The starting design is a 93-residue helical minibinder set against the UPF0102 protein FHS56_000300 from Cytophagales, of which the chain shown may be a single domain.

Target sequence: MKKTSRQNGHRGEALAAAFLQQKGYRIEARNWRYGHYEIDLIARTGNLLVFVEVKSRRSTAFGFPEQFVSHAQAARIMEAAEAYILERAWCGNIRFDIIAIKLVSSGQHLIEHFEDVFS

Starting binder sequence: MKKKKKRFESIRQFLRHFLKRLLSKFSKKDKELKKEIKKYIKILEKGDLSFKILKEIVKFLKRLLKSDDIDDKEKKRIAKVLAFIKKEYEKEQ

Predicted starting complex, target first:
Amino acid sequence: MKKTSRQNGHRGEALAAAFLQQKGYRIEARNWRYGHYEIDLIARTGNLLVFVEVKSRRSTAFGFPEQFVSHAQAARIMEAAEAYILERAWCGNIRFDIIAIKLVSSGQHLIEHFEDVFS
Amino acid sequence: MKKKKKRFESIRQFLRHFLKRLLSKFSKKDKELKKEIKKYIKILEKGDLSFKILKEIVKFLKRLLKSDDIDDKEKKRIAKVLAFIKKEYEKEQ
Repeated sequence: MKKTSRQNGHRGEALAAAFLQQKGYRIEARNWRYGHYEIDLIARTGNLLVFVEVKSRRSTAFGFPEQFVSHAQAARIMEAAEAYILERAWCGNIRFDIIAIKLVSSGQHLIEHFEDVFS
Repeated sequence: MKKKKKRFESIRQFLRHFLKRLLSKFSKKDKELKKEIKKYIKILEKGDLSFKILKEIVKFLKRLLKSDDIDDKEKKRIAKVLAFIKKEYEKEQ
């Protein structure tokens, strides 16, 4: 009934999590909230902690990461990540990624993984 | 000898991202503070975080706690960052 739009969002995040797991990442948290901020996925590989924003791909414009994440949203994601790092006393490396997913009617999907987008 | 370099490397990366986010919160009238933050970001981007530079950044962050240009929510975060840095530094002594 009301599962379709929420499940489409959750399906995108589940696809991104599975994609990362196939790449050898362990998923540390999903939909991690800090105040009004939410991080879609937090993943780890060795001494690297990765904060991931999952987005639907809609267009092919220049400045691709800027189309998916505004400056204001990036600041909110980074603020939440700071809380996670401080709360866990994480002393390893950190990275911010975007995973763009295009869902097609046949149940197929296309995934683009943009690493280190806030460098 | 160089073991602390890896721990300072994690602090360096955290501080680089933290200062970049903090920079985004200042208005146009805060030119001198923005200039100082940009200076530390450039230093942190260049490589190893020396003990001298870490102390300078800590002193700068402590000054921000007294600044009227920083809202209370951000001051609380800065205080937590300072505590985190102190704790990590003391573990390496």

The structures are models, and every effect on binding described here comes from a calculated interface score, with no experimental measurement behind it.

The binder meets the target through helices 1 and 4. On helix 1, S10 hydrogen-bonds to the backbone of target C91, and Q13 to target N93 and the backbone of I94. Binder H17 rests on the target's strand residues I94 and F96. Binder F14 lies against E82, I85 and L86 of a target helix, with binder F18 also touching E82. Binder R21 extends along target A75, M78 and E79 and forms a salt bridge with E82.

On helix 4, R77 also pairs with target E82 and hydrogen-bonds to target Y34 and the backbone of E79. Binder K73 and E74 lie near target E79, the former in a salt bridge. Binder F84 covers target L86 and A89, and binder E88 meets target C91.

All substitutions are in the binder. Each candidate is made from, and compared with, the parent sequence, meaning the best design up to that point.

## Candidate 1: R7S

R7S is predicted to be tolerated. Position 7 lies in the loop before helix 1, where neither arginine nor serine keeps a steady contact with the target, so the positive charge appears dispensable. The parent sequence is unchanged.

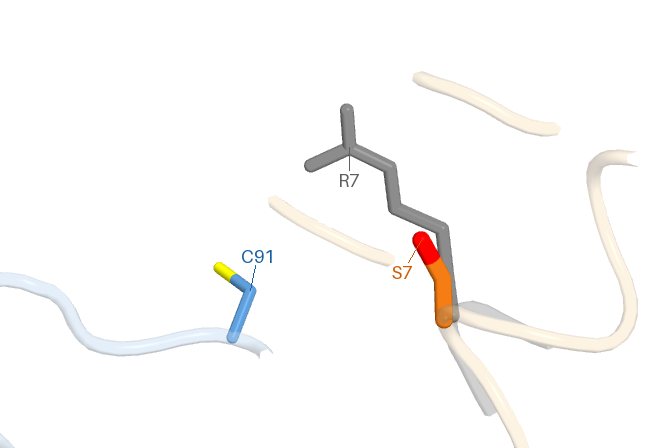
R7S near target C91, with the old side chain in gray, the new one in orange and the target in blue. Dashes in these pictures mark polar contacts in a single prediction; only those that persist from model to model count as bonds in the text.

## Candidate 2: R77M

For R77M, the predicted effect is negative. Methionine rests against target E82 and A83 but cannot reproduce arginine's salt bridge with E82 or its hydrogen bonds to target Y34 and the E79 backbone. Binder F84 also loses touch with target A89. Nonpolar packing seems a poor exchange at this acidic site, and R77 is kept.

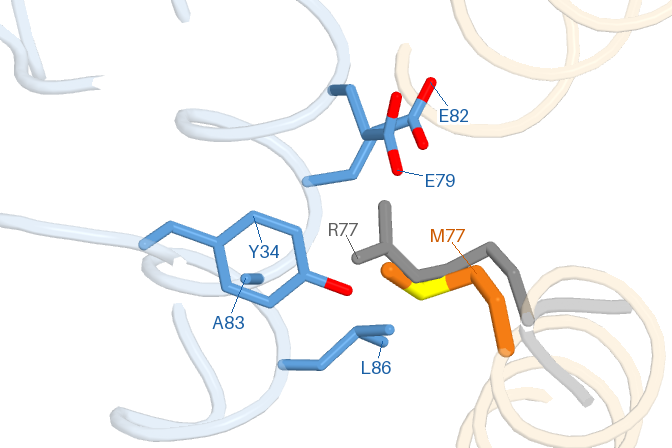
R77M with target Y34, E79, E82, A83 and L86.

## Candidate 3: H17Y/A83K/E88S

H17Y/A83K/E88S is predicted to boost binding. On helix 1, tyrosine retains histidine's packing on target I94 and F96, extends to F118 and hydrogen-bonds to D116. On helix 4, binder position 83 has no steady contact before or after, while serine at 88 only grazes the target C91 that glutamate lay against.

The longer, hydroxyl-tipped ring at 17 offers a plausible explanation, but the substitutions arrive together and none can be credited individually. All three enter the parent sequence.

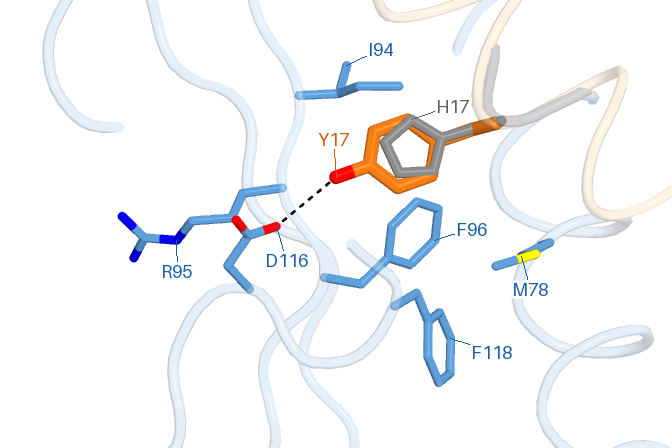
H17Y with target M78, I94, F96, D116 and F118.

## Candidate 4: R16S

R16S leaves predicted binding essentially unchanged. The helix 1 arginine leans on S119, the last residue of the target chain, and serine gives up that contact while binder Q13 gains packing on target I94. The S119 contact appears to be worth little, and the substitution is not adopted.

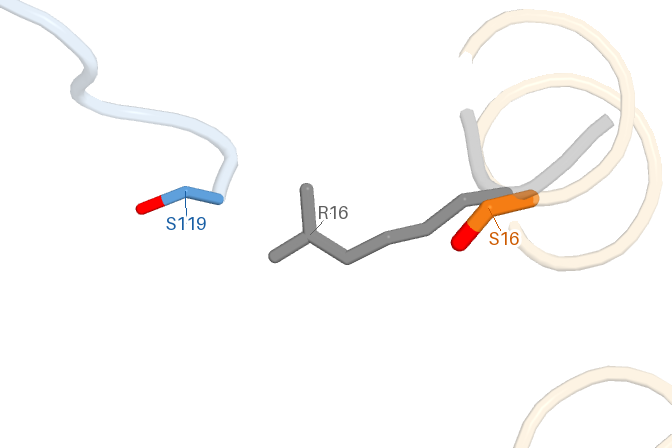
R16S beside target S119.

## Candidate 5: K80V

K80V is predicted to be severely damaging. The helix 4 lysine only brushes target L86, yet with valine the complex can no longer be modelled with confidence. So light a contact does not explain the result. Valine's β-branched side chain is less suited to a helix and might disturb this one. The parent sequence keeps K80.

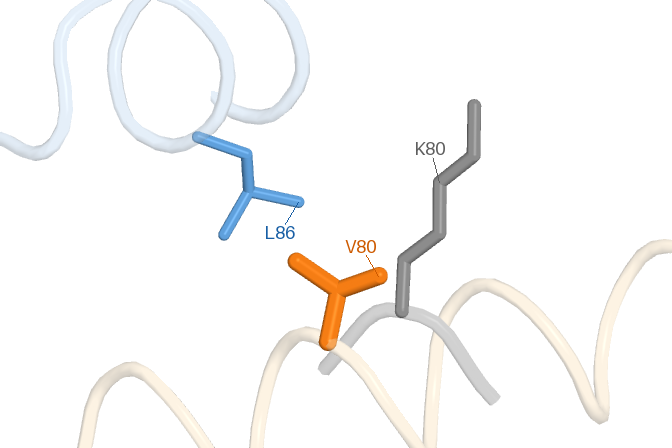
K80V beside target L86.

## Candidate 6: F14P

F14P is far inferior by the score. Phenylalanine packs against target E82, I85 and L86, whereas proline makes only glancing contacts with I85, W90, C91, G92 and I94. Binder S10 and Q13 lose their hydrogen bonds to the target backbone, and binder Y17 acquires contacts with target M78, E82 and I85.

Proline lacks both the large ring and a backbone NH, so it probably distorts helix 1 as well as removing hydrophobic surface. F14 stays.

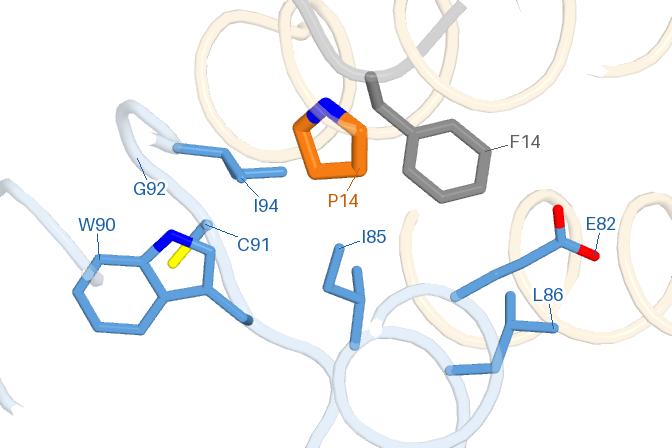
F14P with target E82, I85, L86, W90, C91, G92 and I94.

## Candidate 7: F18R/R21K/R77N

The predicted effect of F18R/R21K/R77N is strongly negative. In the parent sequence, all three residues converge on target E82, F18 by packing and the arginines by salt bridges. The candidate has no reliable binding arrangement from which to read new contacts. Disruption around E82 is a likely cause, although this candidate cannot apportion it, and the set is discarded.

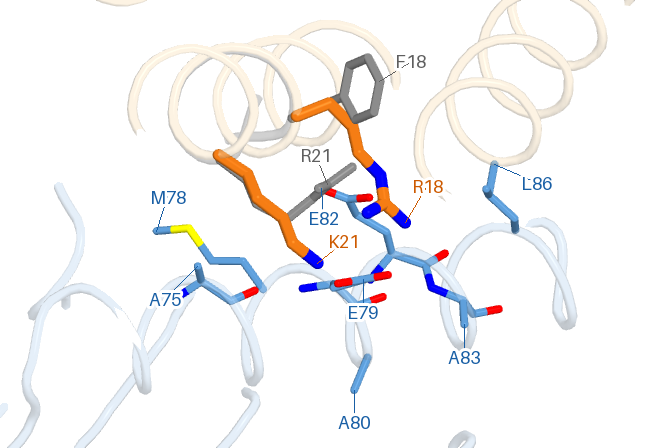
R21K and F18R laid onto the earlier design's pose, near target A75, M78, E79 and E82.

## Candidate 8: Y17F/R21D/R77F

Y17F/R21D/R77F is predicted to diminish binding sharply. Phenylalanine at 17 lacks the hydroxyl that bonds to target D116, aspartate at 21 brings negative charge toward target E79 and E82, and phenylalanine at 77 cannot form a salt bridge. The model finds no dependable placement for the binder. Any of these changes could contribute, and none is carried forward.

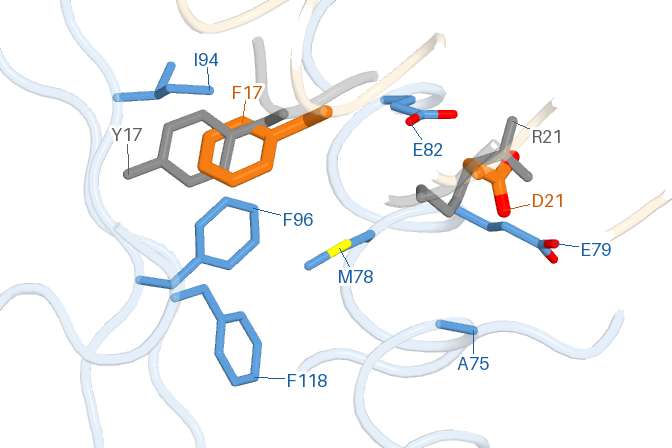
Y17F and R21D with target M78, E79, E82, I94, F96 and F118.

## Candidate 9: R21K

On its own, R21K is predicted to be highly damaging. Arginine runs along target A75, M78 and E79 and pairs with E82, but with lysine the binder's position becomes uncertain. Positive charge alone is therefore insufficient. Arginine's reach and its flat guanidinium group, which can donate several hydrogen bonds, probably matter too.

This substitution could by itself account for the result of candidate 7. R21 is retained.

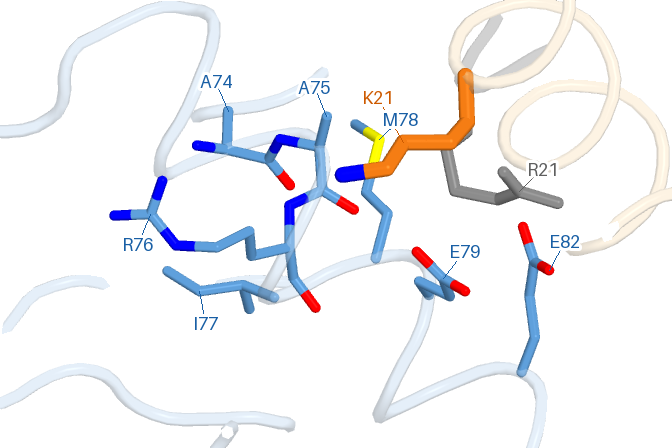
R21K laid onto the earlier design's pose, with target A75, M78, E79 and E82.

## Candidate 10: F84E

With F84E, the predicted effect is large and negative. The helix 4 phenylalanine covers target I85, L86, A89 and W90 in the parent sequence, while glutamate reaches only L86. Binder R21 also loses contact with target A75. A carboxylate is likely a poor match for this nonpolar patch, and the ring remains in place.

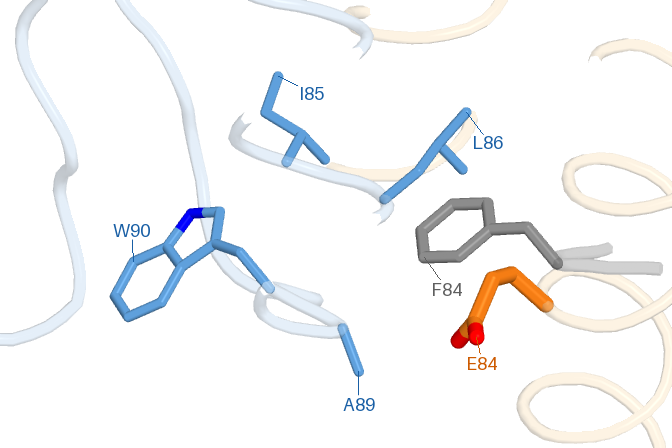
F84E with target I85, L86, A89 and W90.

## Candidate 11: F18L

F18L is markedly inferior by the score. Phenylalanine's only steady partner on the target is E82, yet leucine, though also hydrophobic, leaves the complex without a trustworthy model. That contact hardly explains so large an effect. The ring may also brace the binder's helices or position neighbouring side chains. The parent sequence keeps F18.

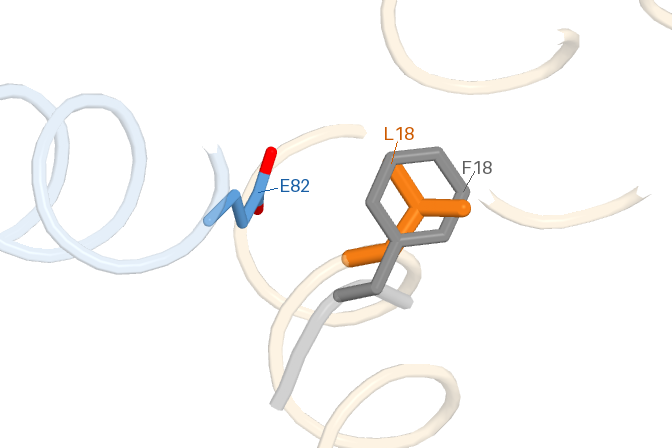
F18L laid onto the earlier design's pose, beside target E82.

## Candidate 12: R16E

R16E is predicted to diminish binding. The contact with target S119 disappears, as does that between binder R21 and target A75. Because serine at 16 also loses S119 and is tolerated, the added negative charge is the likelier cause, perhaps through repulsion from the acidic end of the target chain around D116. Glutamate is not taken up.

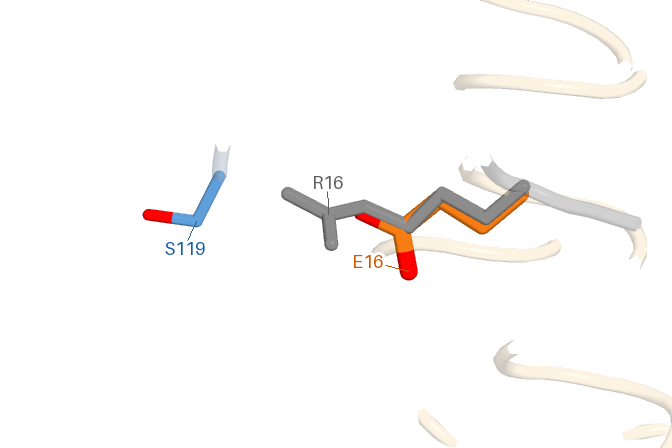
R16E beside target S119.

## Candidate 13: K25Y

The predicted effect of K25Y is neutral. Lysine on helix 1 just reaches target E79, and tyrosine finds no steady partner. Farther away, binder S10 trades packing on target C91 for a hydrogen bond to N93. Position 25 seems peripheral, and the parent sequence stands.

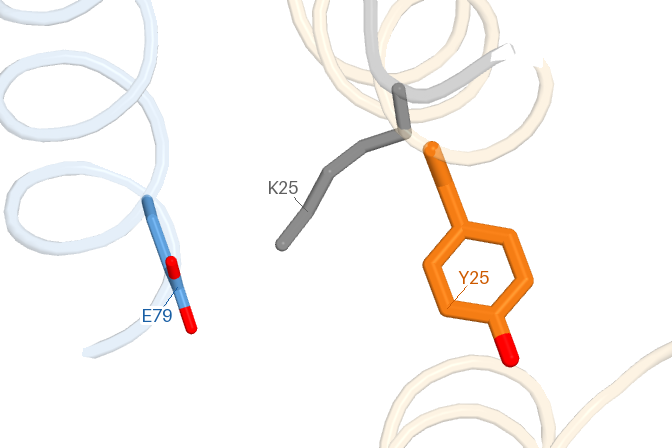
K25Y beside target E79.

## Candidate 14: K87F

K87F is predicted to be advantageous. Lysine at this helix 4 position makes no lasting target contact, whereas phenylalanine settles against target C91. Binder S10 gives up its own packing on C91 and gains hydrogen bonds to the side chain and backbone of target N93.

The ring probably extends the hydrophobic face that includes binder F84, one helical turn away, over the target's loop. F87 joins the parent sequence.

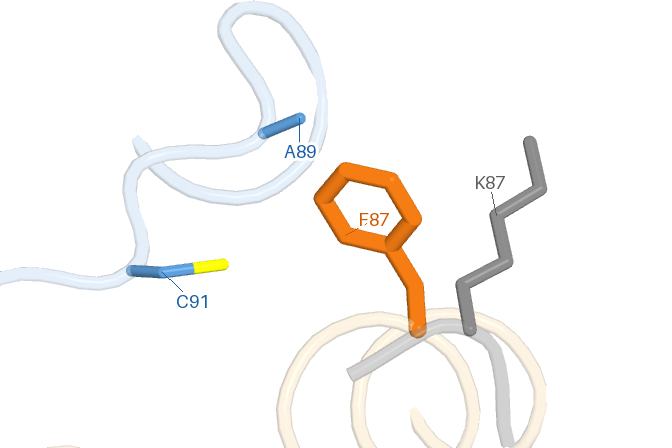
K87F with target A89 and C91.

## Candidate 15: M1Q

M1Q is level with the parent sequence by the score. Neither residue at the binder's N-terminus engages the target. In the model, binder K20 gains a hydrogen bond to the backbone of target S119 and binder F14 loses contact with target E82, with no evident net consequence. M1 is kept.

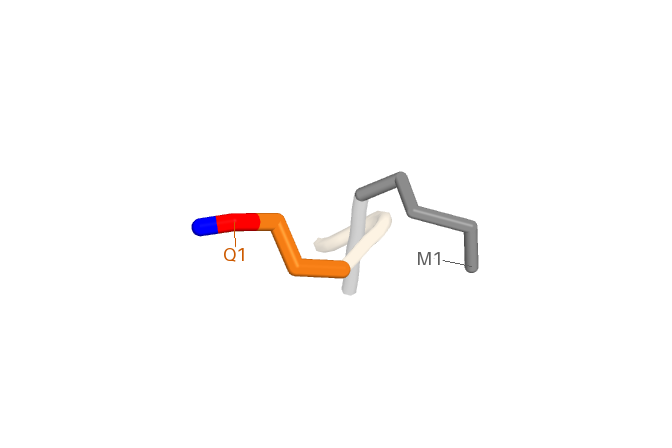
M1Q, with no target residue close enough to be drawn.

## Candidate 16: E36I

For E36I, no appreciable change in binding is predicted. The position lies on helix 2, away from the interface, and neither side chain contacts the target steadily. Binder F14 loses packing on target E82 and L86, apparently at no cost. The substitution is left out.

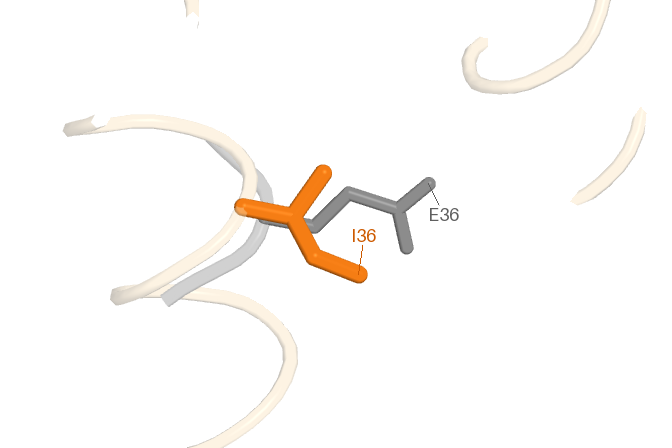
E36I, with no target residue near enough to appear.

## Candidate 17: E9D/F18I/F84K

E9D/F18I/F84K is predicted to be very damaging. In the parent sequence, binder E9 skims target N93, F18 lies on target E82, and F84 spans target I85, L86, A89, W90 and C91. The candidate cannot be placed on the target with confidence.

Candidates 10 and 11 suggest that losing either ring could suffice, though these particular replacements are not tested singly and the effect of E9D is unknown. The parent sequence is unchanged.

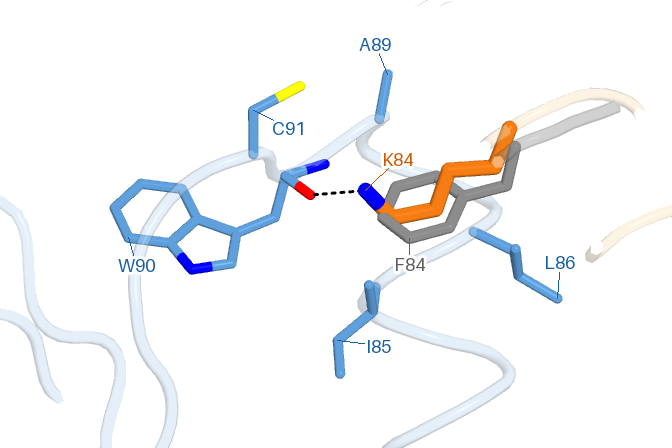
F84K with target I85, L86, A89, W90 and C91.

## Candidate 18: K6G

K6G is predicted to be tolerated. Neither lysine nor glycine holds a contact with the target. As with R7S, removing a positive charge from the binder's N-terminal loop seems immaterial, and the change is not adopted.

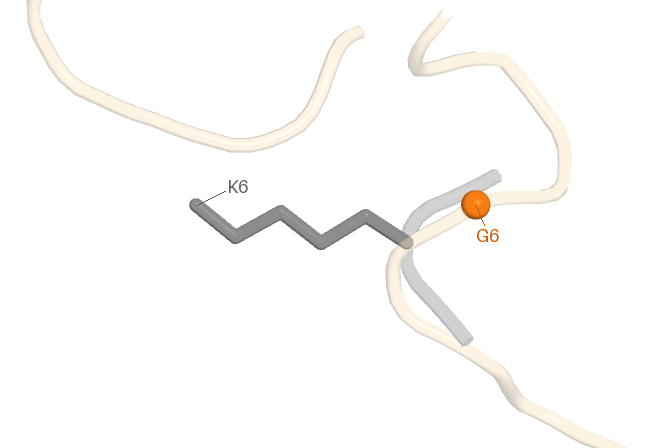
K6G, with no target residue within drawing range.

## Candidate 19: S88M

S88M is superior by the score. Serine on helix 4 makes only marginal contact with target C91, while the longer methionine packs against it. A flexible, nonpolar side chain plausibly suits the cysteine and complements the neighbouring binder F87. The gain comes despite the loss of binder F14's contact with target L86 and binder K73's salt bridge with target E79. M88 is carried forward.

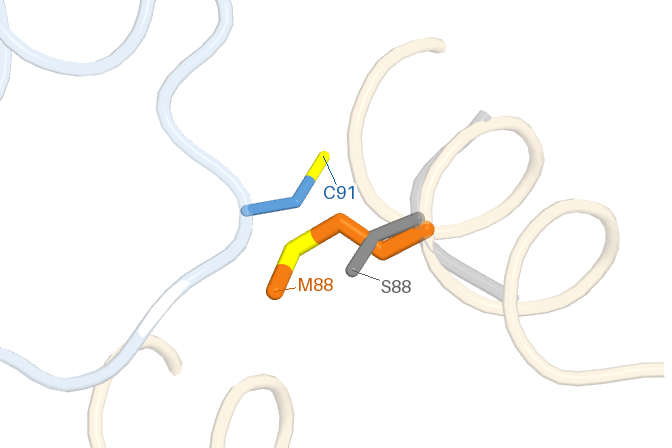
S88M beside target C91.

## The resulting design

Candidate 19 is the best design overall, differing from the start by H17Y/A83K/K87F/E88M. It is far superior to the starting design by the score, and its interface is modelled with confidence.

Final binder sequence: MKKKKKRFESIRQFLRYFLKRLLSKFSKKDKELKKEIKKYIKILEKGDLSFKILKEIVKFLKRLLKSDDIDDKEKKRIAKVLKFIKFMYEKEQ

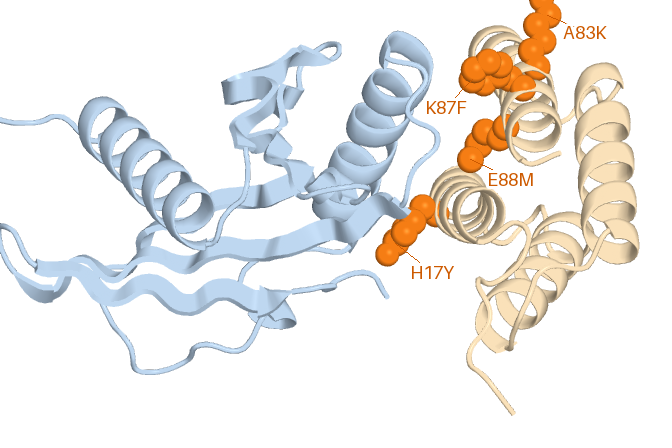
The final complex, with the target in pale blue, the binder in pale orange and the side chains that differ from the start as orange spheres.

## What the predictions favor

At the target's acidic helix surface around E79 and E82, the predictions favor arginine at binder positions 21 and 77, both paired with E82, and phenylalanine beside them at 18. Even the conservative R21K and F18L carry large predicted penalties, and methionine at 77 a more moderate one.

Over target I85, L86, A89 and C91, they favor sizeable nonpolar side chains: phenylalanine at binder positions 14, 84 and 87, and methionine at 88. Both single substitutions that improve the score add packing on target C91.

Along the target's strand and tail, the best design places Y17 on I94, F96 and F118, with a hydrogen bond to D116, although its benefit is seen only in combination. The small or polar binder residues S10 and Q13 hydrogen-bond to the target backbone between C91 and I94, and are never varied.

The predictions argue against proline at binder position 14, charge at 84, an acidic residue at 16 and valine at 80. Binder positions 1, 6, 7, 25 and 36 accept the substitutions tried, as does 16 with serine, but offer no predicted gain in binding.